User: The target is a DUF5615 domain-containing protein, possibly just one domain of it, and the binder is a nanobody.

Target: MRFLIDAQLPPALARLLEAHGHIAEHVADIGLRHAEDSPIWAYAIAHQAIIVTKDEDFPQRLRQAKSGPIMIWLRIGNTSRRALLQWFEPLLPQIEILIDQGDRLIEIR

Starting design: QLQLVESGGGLVQAGGSMRLSCAASRNLYNDIVGWHRQAPGKQRELVAKIVDILITYADSVKGRFTISRDNTKNTVYLQMNSLKVEDTAVYYCAARDLRTGRTYWGQGTQVTVSS

Here is the predicted structure of the unmutated complex.
Amino acid sequence: MRFLIDAQLPPALARLLEAHGHIAEHVADIGLRHAEDSPIWAYAIAHQAIIVTKDEDFPQRLRQAKSGPIMIWLRIGNTSRRALLQWFEPLLPQIEILIDQGDRLIEIR
Amino acid sequence: QLQLVESGGGLVQAGGSMRLSCAASRNLYNDIVGWHRQAPGKQRELVAKIVDILITYADSVKGRFTISRDNTKNTVYLQMNSLKVEDTAVYYCAARDLRTGRTYWGQGTQVTVSS
Repeated sequence: MRFLIDAQLPPALARLLEAHGHIAEHVADIGLRHAEDSPIWAYAIAHQAIIVTKDEDFPQRLRQAKSGPIMIWLRIGNTSRRALLQWFEPLLPQIEILIDQGDRLIEIR
Repeated sequence: QLQLVESGGGLVQAGGSMRLSCAASRNLYNDIVGWHRQAPGKQRELVAKIVDILITYADSVKGRFTISRDNTKNTVYLQMNSLKVEDTAVYYCAARDLRTGRTYWGQGTQVTVSS
């Protein structure tokens, strides 16, 4: 699968996903670190990338639109990079199953 | 095995809110738990599901409905806000035991949204 990591999440999350056999980019890797949501959304559609985000803006946009990229919404509070990666990594197998079943927005609390 | 009992349904005006409960006869730690609904003359459809800390919703209810659970009460909830007439249906709780693959269903609770 291909992932696009939003600016509020660490670039190390993209490397974690790559270590698990996925294609992953952080918005900084593609020159969109400071971009508004619309260019990021358009990039994800064009490349069939799954958006990984912490904030509500992309999920709210998806709710208002009839279609959009697949999303993983991390509803975790402030945490260190290391704690985030340790928390996220064991969830990957189930996230993959849910996406394969056709789920388009996965909230994780 | 596993018994599921839904409650909280009834009549509500459009724009209103309602909370459904699904009480289980055992803990649901190893289950995919979901709310499904069936409107008259339509096929049963998934509304929301929760497995561990992962939650998904049907497109038609995103931003209006919230699934949650209380592990101390073996209960899963569906909070329904901004209700529409189209939400009128019998709502069913279902749990799929991940260890056996067996699916259990409640008897359903009627939700009627009037204009």

How does this design sit on the target?

Advisor: It docks mainly through CDR2. With each chain numbered sequentially, binder Ile53 and Leu54 rest on a largely hydrophobic patch between a target helix and strand. The backbones of binder Ile53 and Ile55 hydrogen-bond to those of target Arg109 and Glu107, respectively. Binder Lys49 forms a hydrogen bond with target Gln101 and a salt bridge with Asp103, binder Thr56 hydrogen-bonds to that same aspartate, and framework Lys62 leans on target Leu105. All structures and binding effects described here are computed, not measured.

User: What does Leu54Ser do?

Advisor: Computed binding goes down. Binder Leu54 nestles among target Leu91, Gln94, Ile95 and Leu98 on the helix and Ile106 and Ile108 on the strand. The serine variant has no reliable pose, but a small polar side chain would probably leave this greasy hollow unfilled.

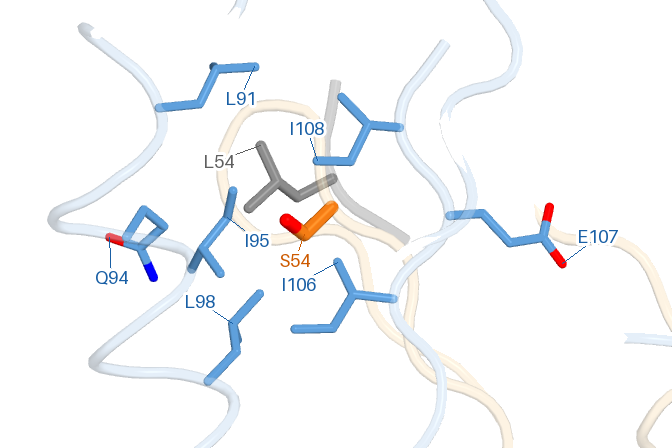
Leu54Ser is laid onto the baseline pose near target Leu91, Leu98 and Ile106, with the old side chain gray, the new one orange and target residues blue. Only one of the repeated predictions is pictured each time, with dashes for its possible hydrogen bonds; a bond that most other predictions lack is treated as absent in the text.

User: And Leu54Val?

Advisor: It is expected to hurt, and the binder cannot be placed with confidence. Valine is hydrophobic but a carbon shorter than leucine, so it may fail to reach both helix and strand.

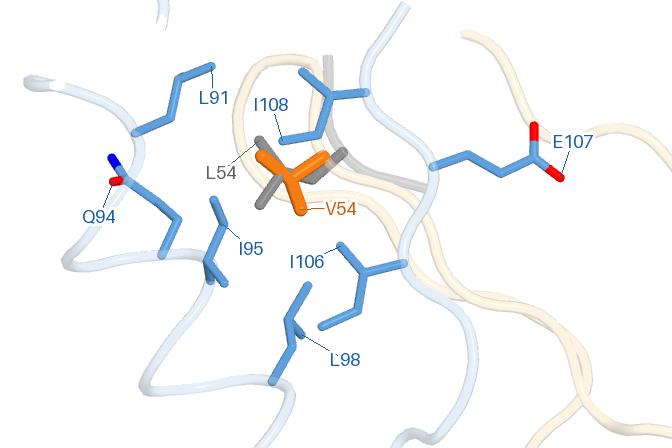
Leu54Val is shown with target Leu91, Ile95, Leu98 and Ile108.

User: What about Leu54Ile?

Advisor: This too is predicted to be damaging, with an uncertain pose. Isoleucine matches leucine in size but branches closer to the backbone, which suggests that shape matters here as well as hydrophobicity. The starting design remains the baseline.

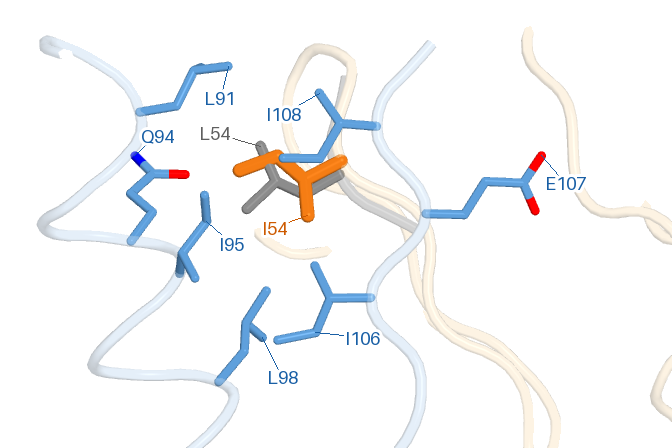
Leu54Ile appears among target Gln94, Ile95, Ile106 and Ile108.

User: How does Ile55Thr fare?

Advisor: Computed binding goes up sharply, and this variant becomes the baseline. Binder Ile55 pairs its backbone with target Glu107 and rests against Arg109. Threonine keeps the pairing and adds a hydrogen bond from its hydroxyl to the Glu107 backbone. Its contact with target Arg109 disappears, as does binder Ile53's backbone bond to that residue. A small polar side chain seems to suit the exposed strand edge well enough to outweigh those losses.

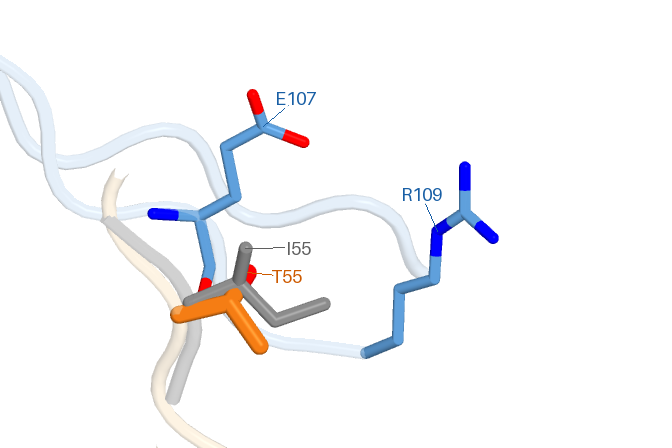
Ile55Thr is shown beside target Glu107 and Arg109.

User: What happens with Val51Leu?

Advisor: It is predicted to be advantageous and is carried forward. In CDR2, Val51 touches target Gln94 and Leu98. Leucine keeps both and also reaches Ile97, so the gain plausibly comes from covering more of the helix's hydrophobic face.

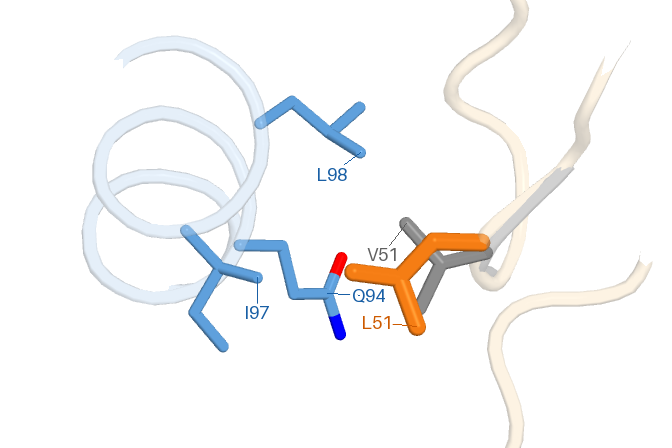
Val51Leu is drawn with target Gln94, Ile97 and Leu98.

User: What does Leu54Tyr do on this baseline?

Advisor: Computed binding drops steeply, so leucine stays. No dependable pose emerges, but tyrosine's ring and hydroxyl are probably too bulky and polar for the space leucine fills between helix and strand.

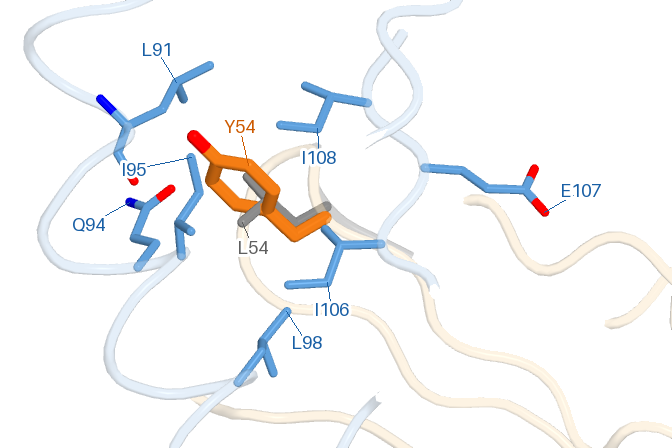
Leu54Tyr is laid onto the baseline pose among target Leu91, Ile95, Leu98 and Ile106.

User: And Ile32Met, in CDR1?

Advisor: It is predicted to be tolerated, with no clear gain, and is not kept. Binder Ile32 only grazes target Ile97, Leu98 and Gln101. Methionine sits more firmly against the last two, but closer contact at this fringe apparently adds little.

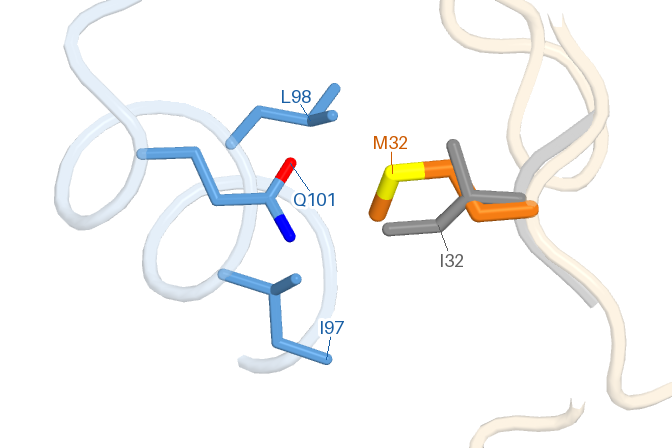
Ile32Met appears near target Ile97, Leu98 and Gln101.

User: What about Thr56Met?

Advisor: This mutation is expected to hurt. Binder Thr56 touches target Asp103 and Ile106 and hydrogen-bonds to the aspartate. Methionine keeps both neighbours and reaches target Leu98, but gives up the bond. Elsewhere, the binder's own Leu98 meets target Ile97, while binder Leu54 loses target Leu91. The added packing seems not to make up for what is lost.

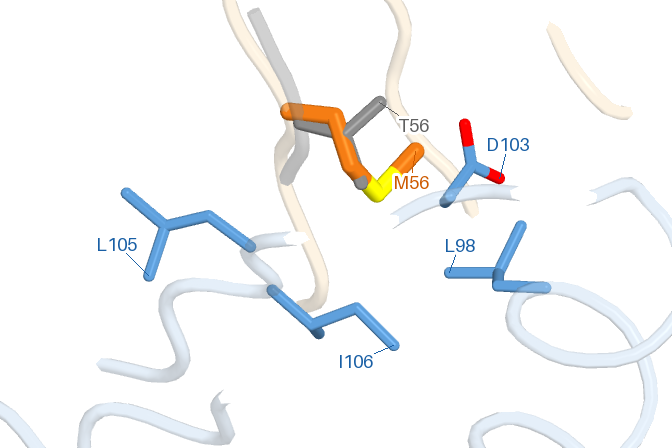
Thr56Met is shown with target Leu98, Asp103 and Ile106.

User: How does Thr56Arg compare with the baseline?

Advisor: It is predicted to be severely damaging. Arginine could in principle pair with target Asp103, yet the variant has no trustworthy pose. Its long side chain may not fit where threonine makes a short-range hydrogen bond.

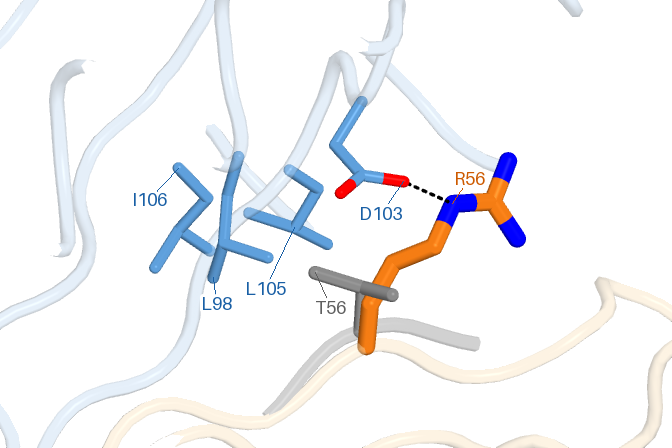
Thr56Arg is drawn near target Asp103, Leu105 and Ile106.

User: What does Asp52Val do?

Advisor: Computed binding is essentially unchanged, and the baseline stands. Asp52, in CDR2, lies against target Gln94 and hydrogen-bonds to it. Valine keeps the contact without the bond, suggesting that this bond contributes little overall.

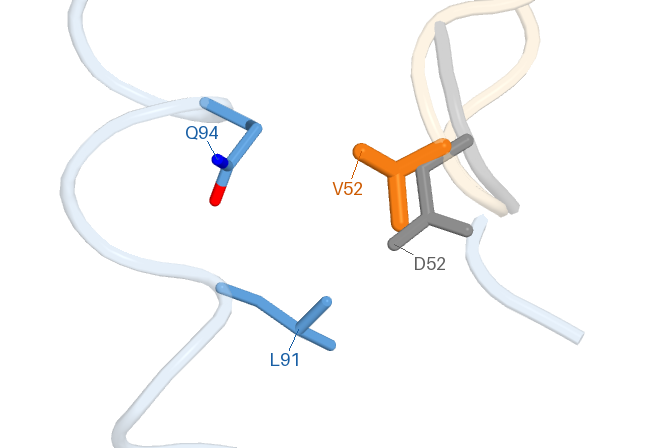
Asp52Val appears beside target Leu91 and Gln94.

User: And Ile32Leu?

Advisor: It is expected neither to help nor to hurt, so isoleucine stays. Leucine skims target Leu98 and Gln101 and drops the faint contact with Ile97, consistent with a peripheral position.

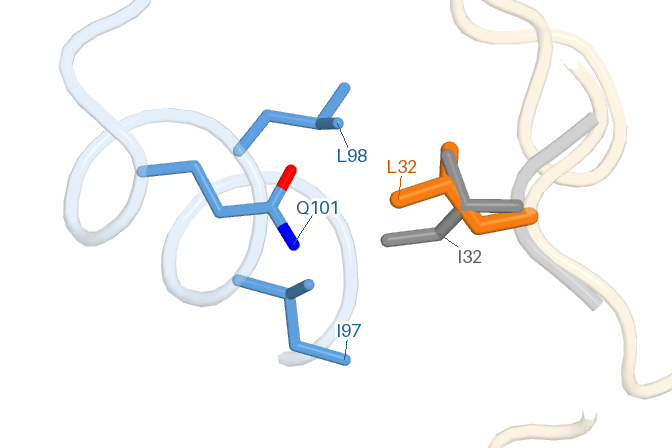
Ile32Leu is shown with target Ile97, Leu98 and Gln101.

User: What happens with Arg96Glu, in CDR3?

Advisor: Computed binding goes up, and the mutation joins the baseline. Binder Arg96 has no consistent partner on the target, whereas glutamate accepts a hydrogen bond from target Gln101. Binder Leu98 also gains contact with target Ile97, while binder Leu54 loses target Leu91. Those two shifts also accompany Thr56Met, so the new bond, or the reversed charge, is the likelier explanation.

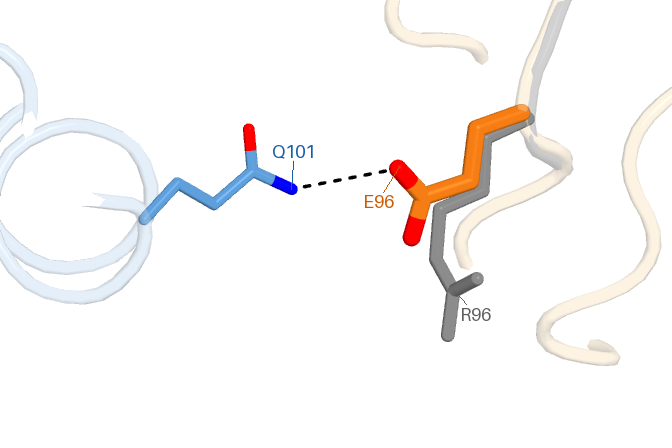
Arg96Glu is drawn beside target Gln101.

User: What about Leu51Phe?

Advisor: It is predicted to be tolerated without improving on leucine, which stays. Phenylalanine covers the same target residues, Gln94, Ile97 and Leu98. Binder Ile32 settles against target Leu98, but binder Leu98 parts from target Ile97, perhaps an even trade.

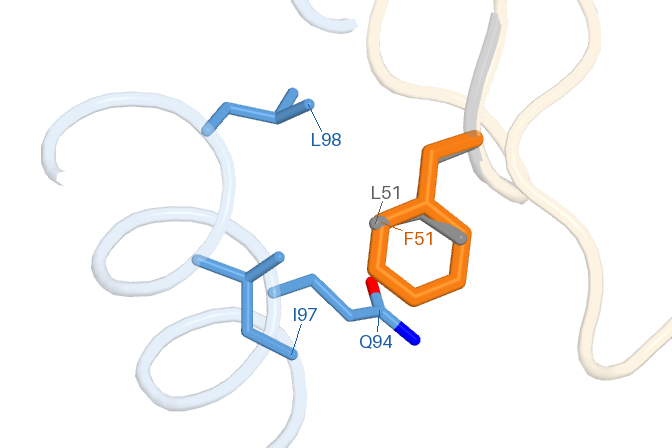
Leu51Phe appears with target Gln94, Ile97 and Leu98.

User: How does Thr56Tyr fare?

Advisor: It is expected to hurt badly. With no reliable pose the cause is uncertain, but a large ring would probably crowd the space by target Asp103 and Ile106 and carry its hydroxyl too far out to replace threonine's.

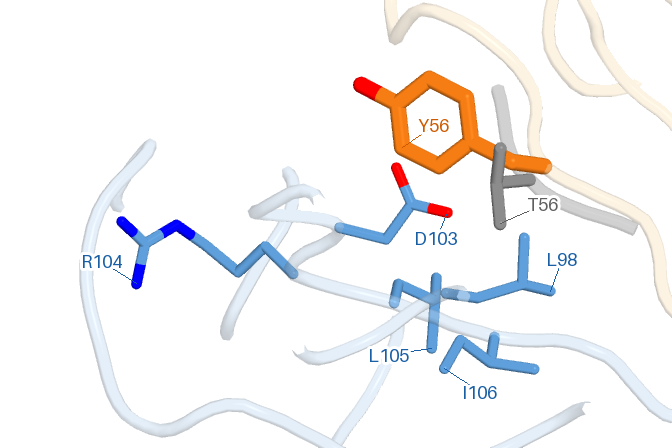
Thr56Tyr is shown near target Asp103, Arg104, Leu105 and Ile106.

User: And Leu51Glu?

Advisor: Computed binding falls a long way, and the binder's placement becomes doubtful. Glutamate would put a charge where leucine covers target Ile97 and Leu98, and burying it there without a partner is likely to be costly.

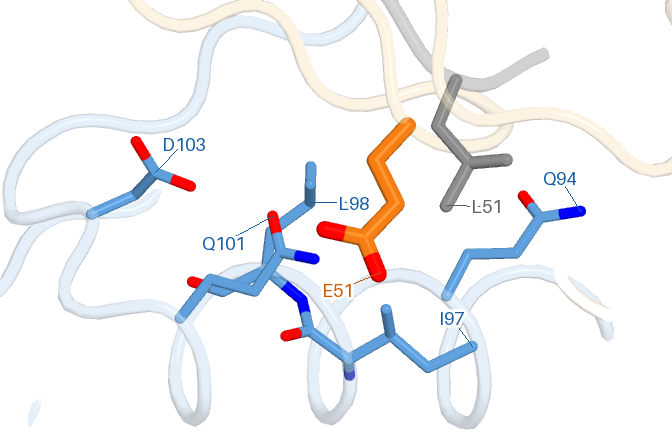
Leu51Glu is laid onto the baseline pose near target Gln94, Ile97, Leu98 and Gln101.

User: What does Thr56His do?

Advisor: It is predicted to be damaging, so threonine stays. Histidine still touches target Asp103 but hydrogen-bonds to the backbone of target Leu105 instead, and loses the contact with Ile106. Binder Ile32 gains contact with target Leu98. These new interactions appear to be a poor substitute for threonine's.

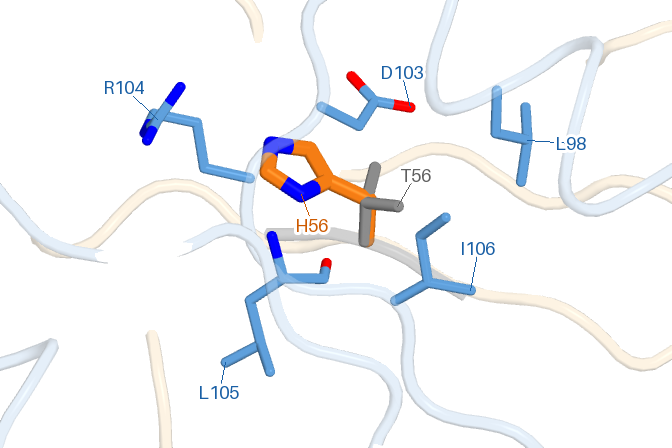
Thr56His is drawn with target Asp103, Leu105 and Ile106.

User: What about Asp52Glu?

Advisor: Computed binding holds about level, and aspartate is retained. Glutamate reproduces both the contact and the hydrogen bond with target Gln94, so its extra length seems to make little difference.

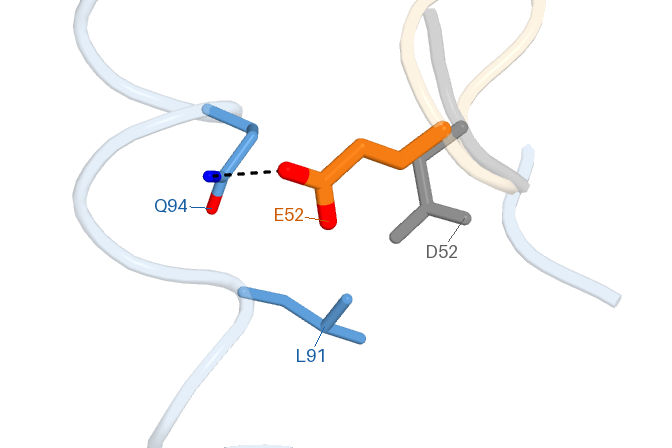
Asp52Glu appears beside target Leu91 and Gln94.

User: Which design comes out best overall?

Advisor: The one carrying Val51Leu + Ile55Thr + Arg96Glu. Its predicted binding is far better than the starting design's, and its interface is modelled with confidence.

Final design: QLQLVESGGGLVQAGGSMRLSCAASRNLYNDIVGWHRQAPGKQRELVAKILDILTTYADSVKGRFTISRDNTKNTVYLQMNSLKVEDTAVYYCAAEDLRTGRTYWGQGTQVTVSS

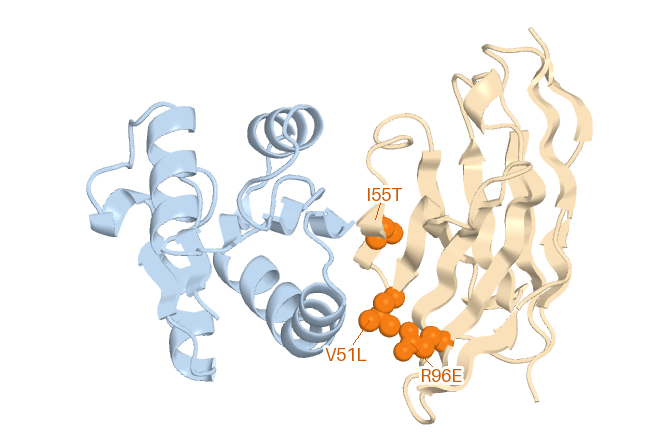
The whole final complex is shown with the target pale blue, the binder pale orange and the side chains of Val51Leu + Ile55Thr + Arg96Glu as orange spheres.

User: What does this target want from a binder?

Advisor: The predictions favor a hydrophobic CDR2 centre bordered by well-placed polar groups. Binder position 54 prefers leucine between the target's helix and strand, next to Ile53, which covers target Trp87, Leu91 and Ile108. Binder position 51 does best with a sizeable hydrophobic side chain, leucine or phenylalanine, against the helix.

Around that centre, they favor binder Thr55 bonding to the backbone of target Glu107, binder Thr56 to target Asp103, and binder Glu96 to target Gln101. Binder Lys49 also engages those last two target residues, though neither it nor Ile53 is varied here. Binder positions 32 and 52 accept the mutations tried without benefiting from them.

The predictions argue against shrinking, rebranching or enlarging the binder's Leu54, putting a negative charge at position 51, or replacing Thr56 with something bulkier, even when that brings new contacts.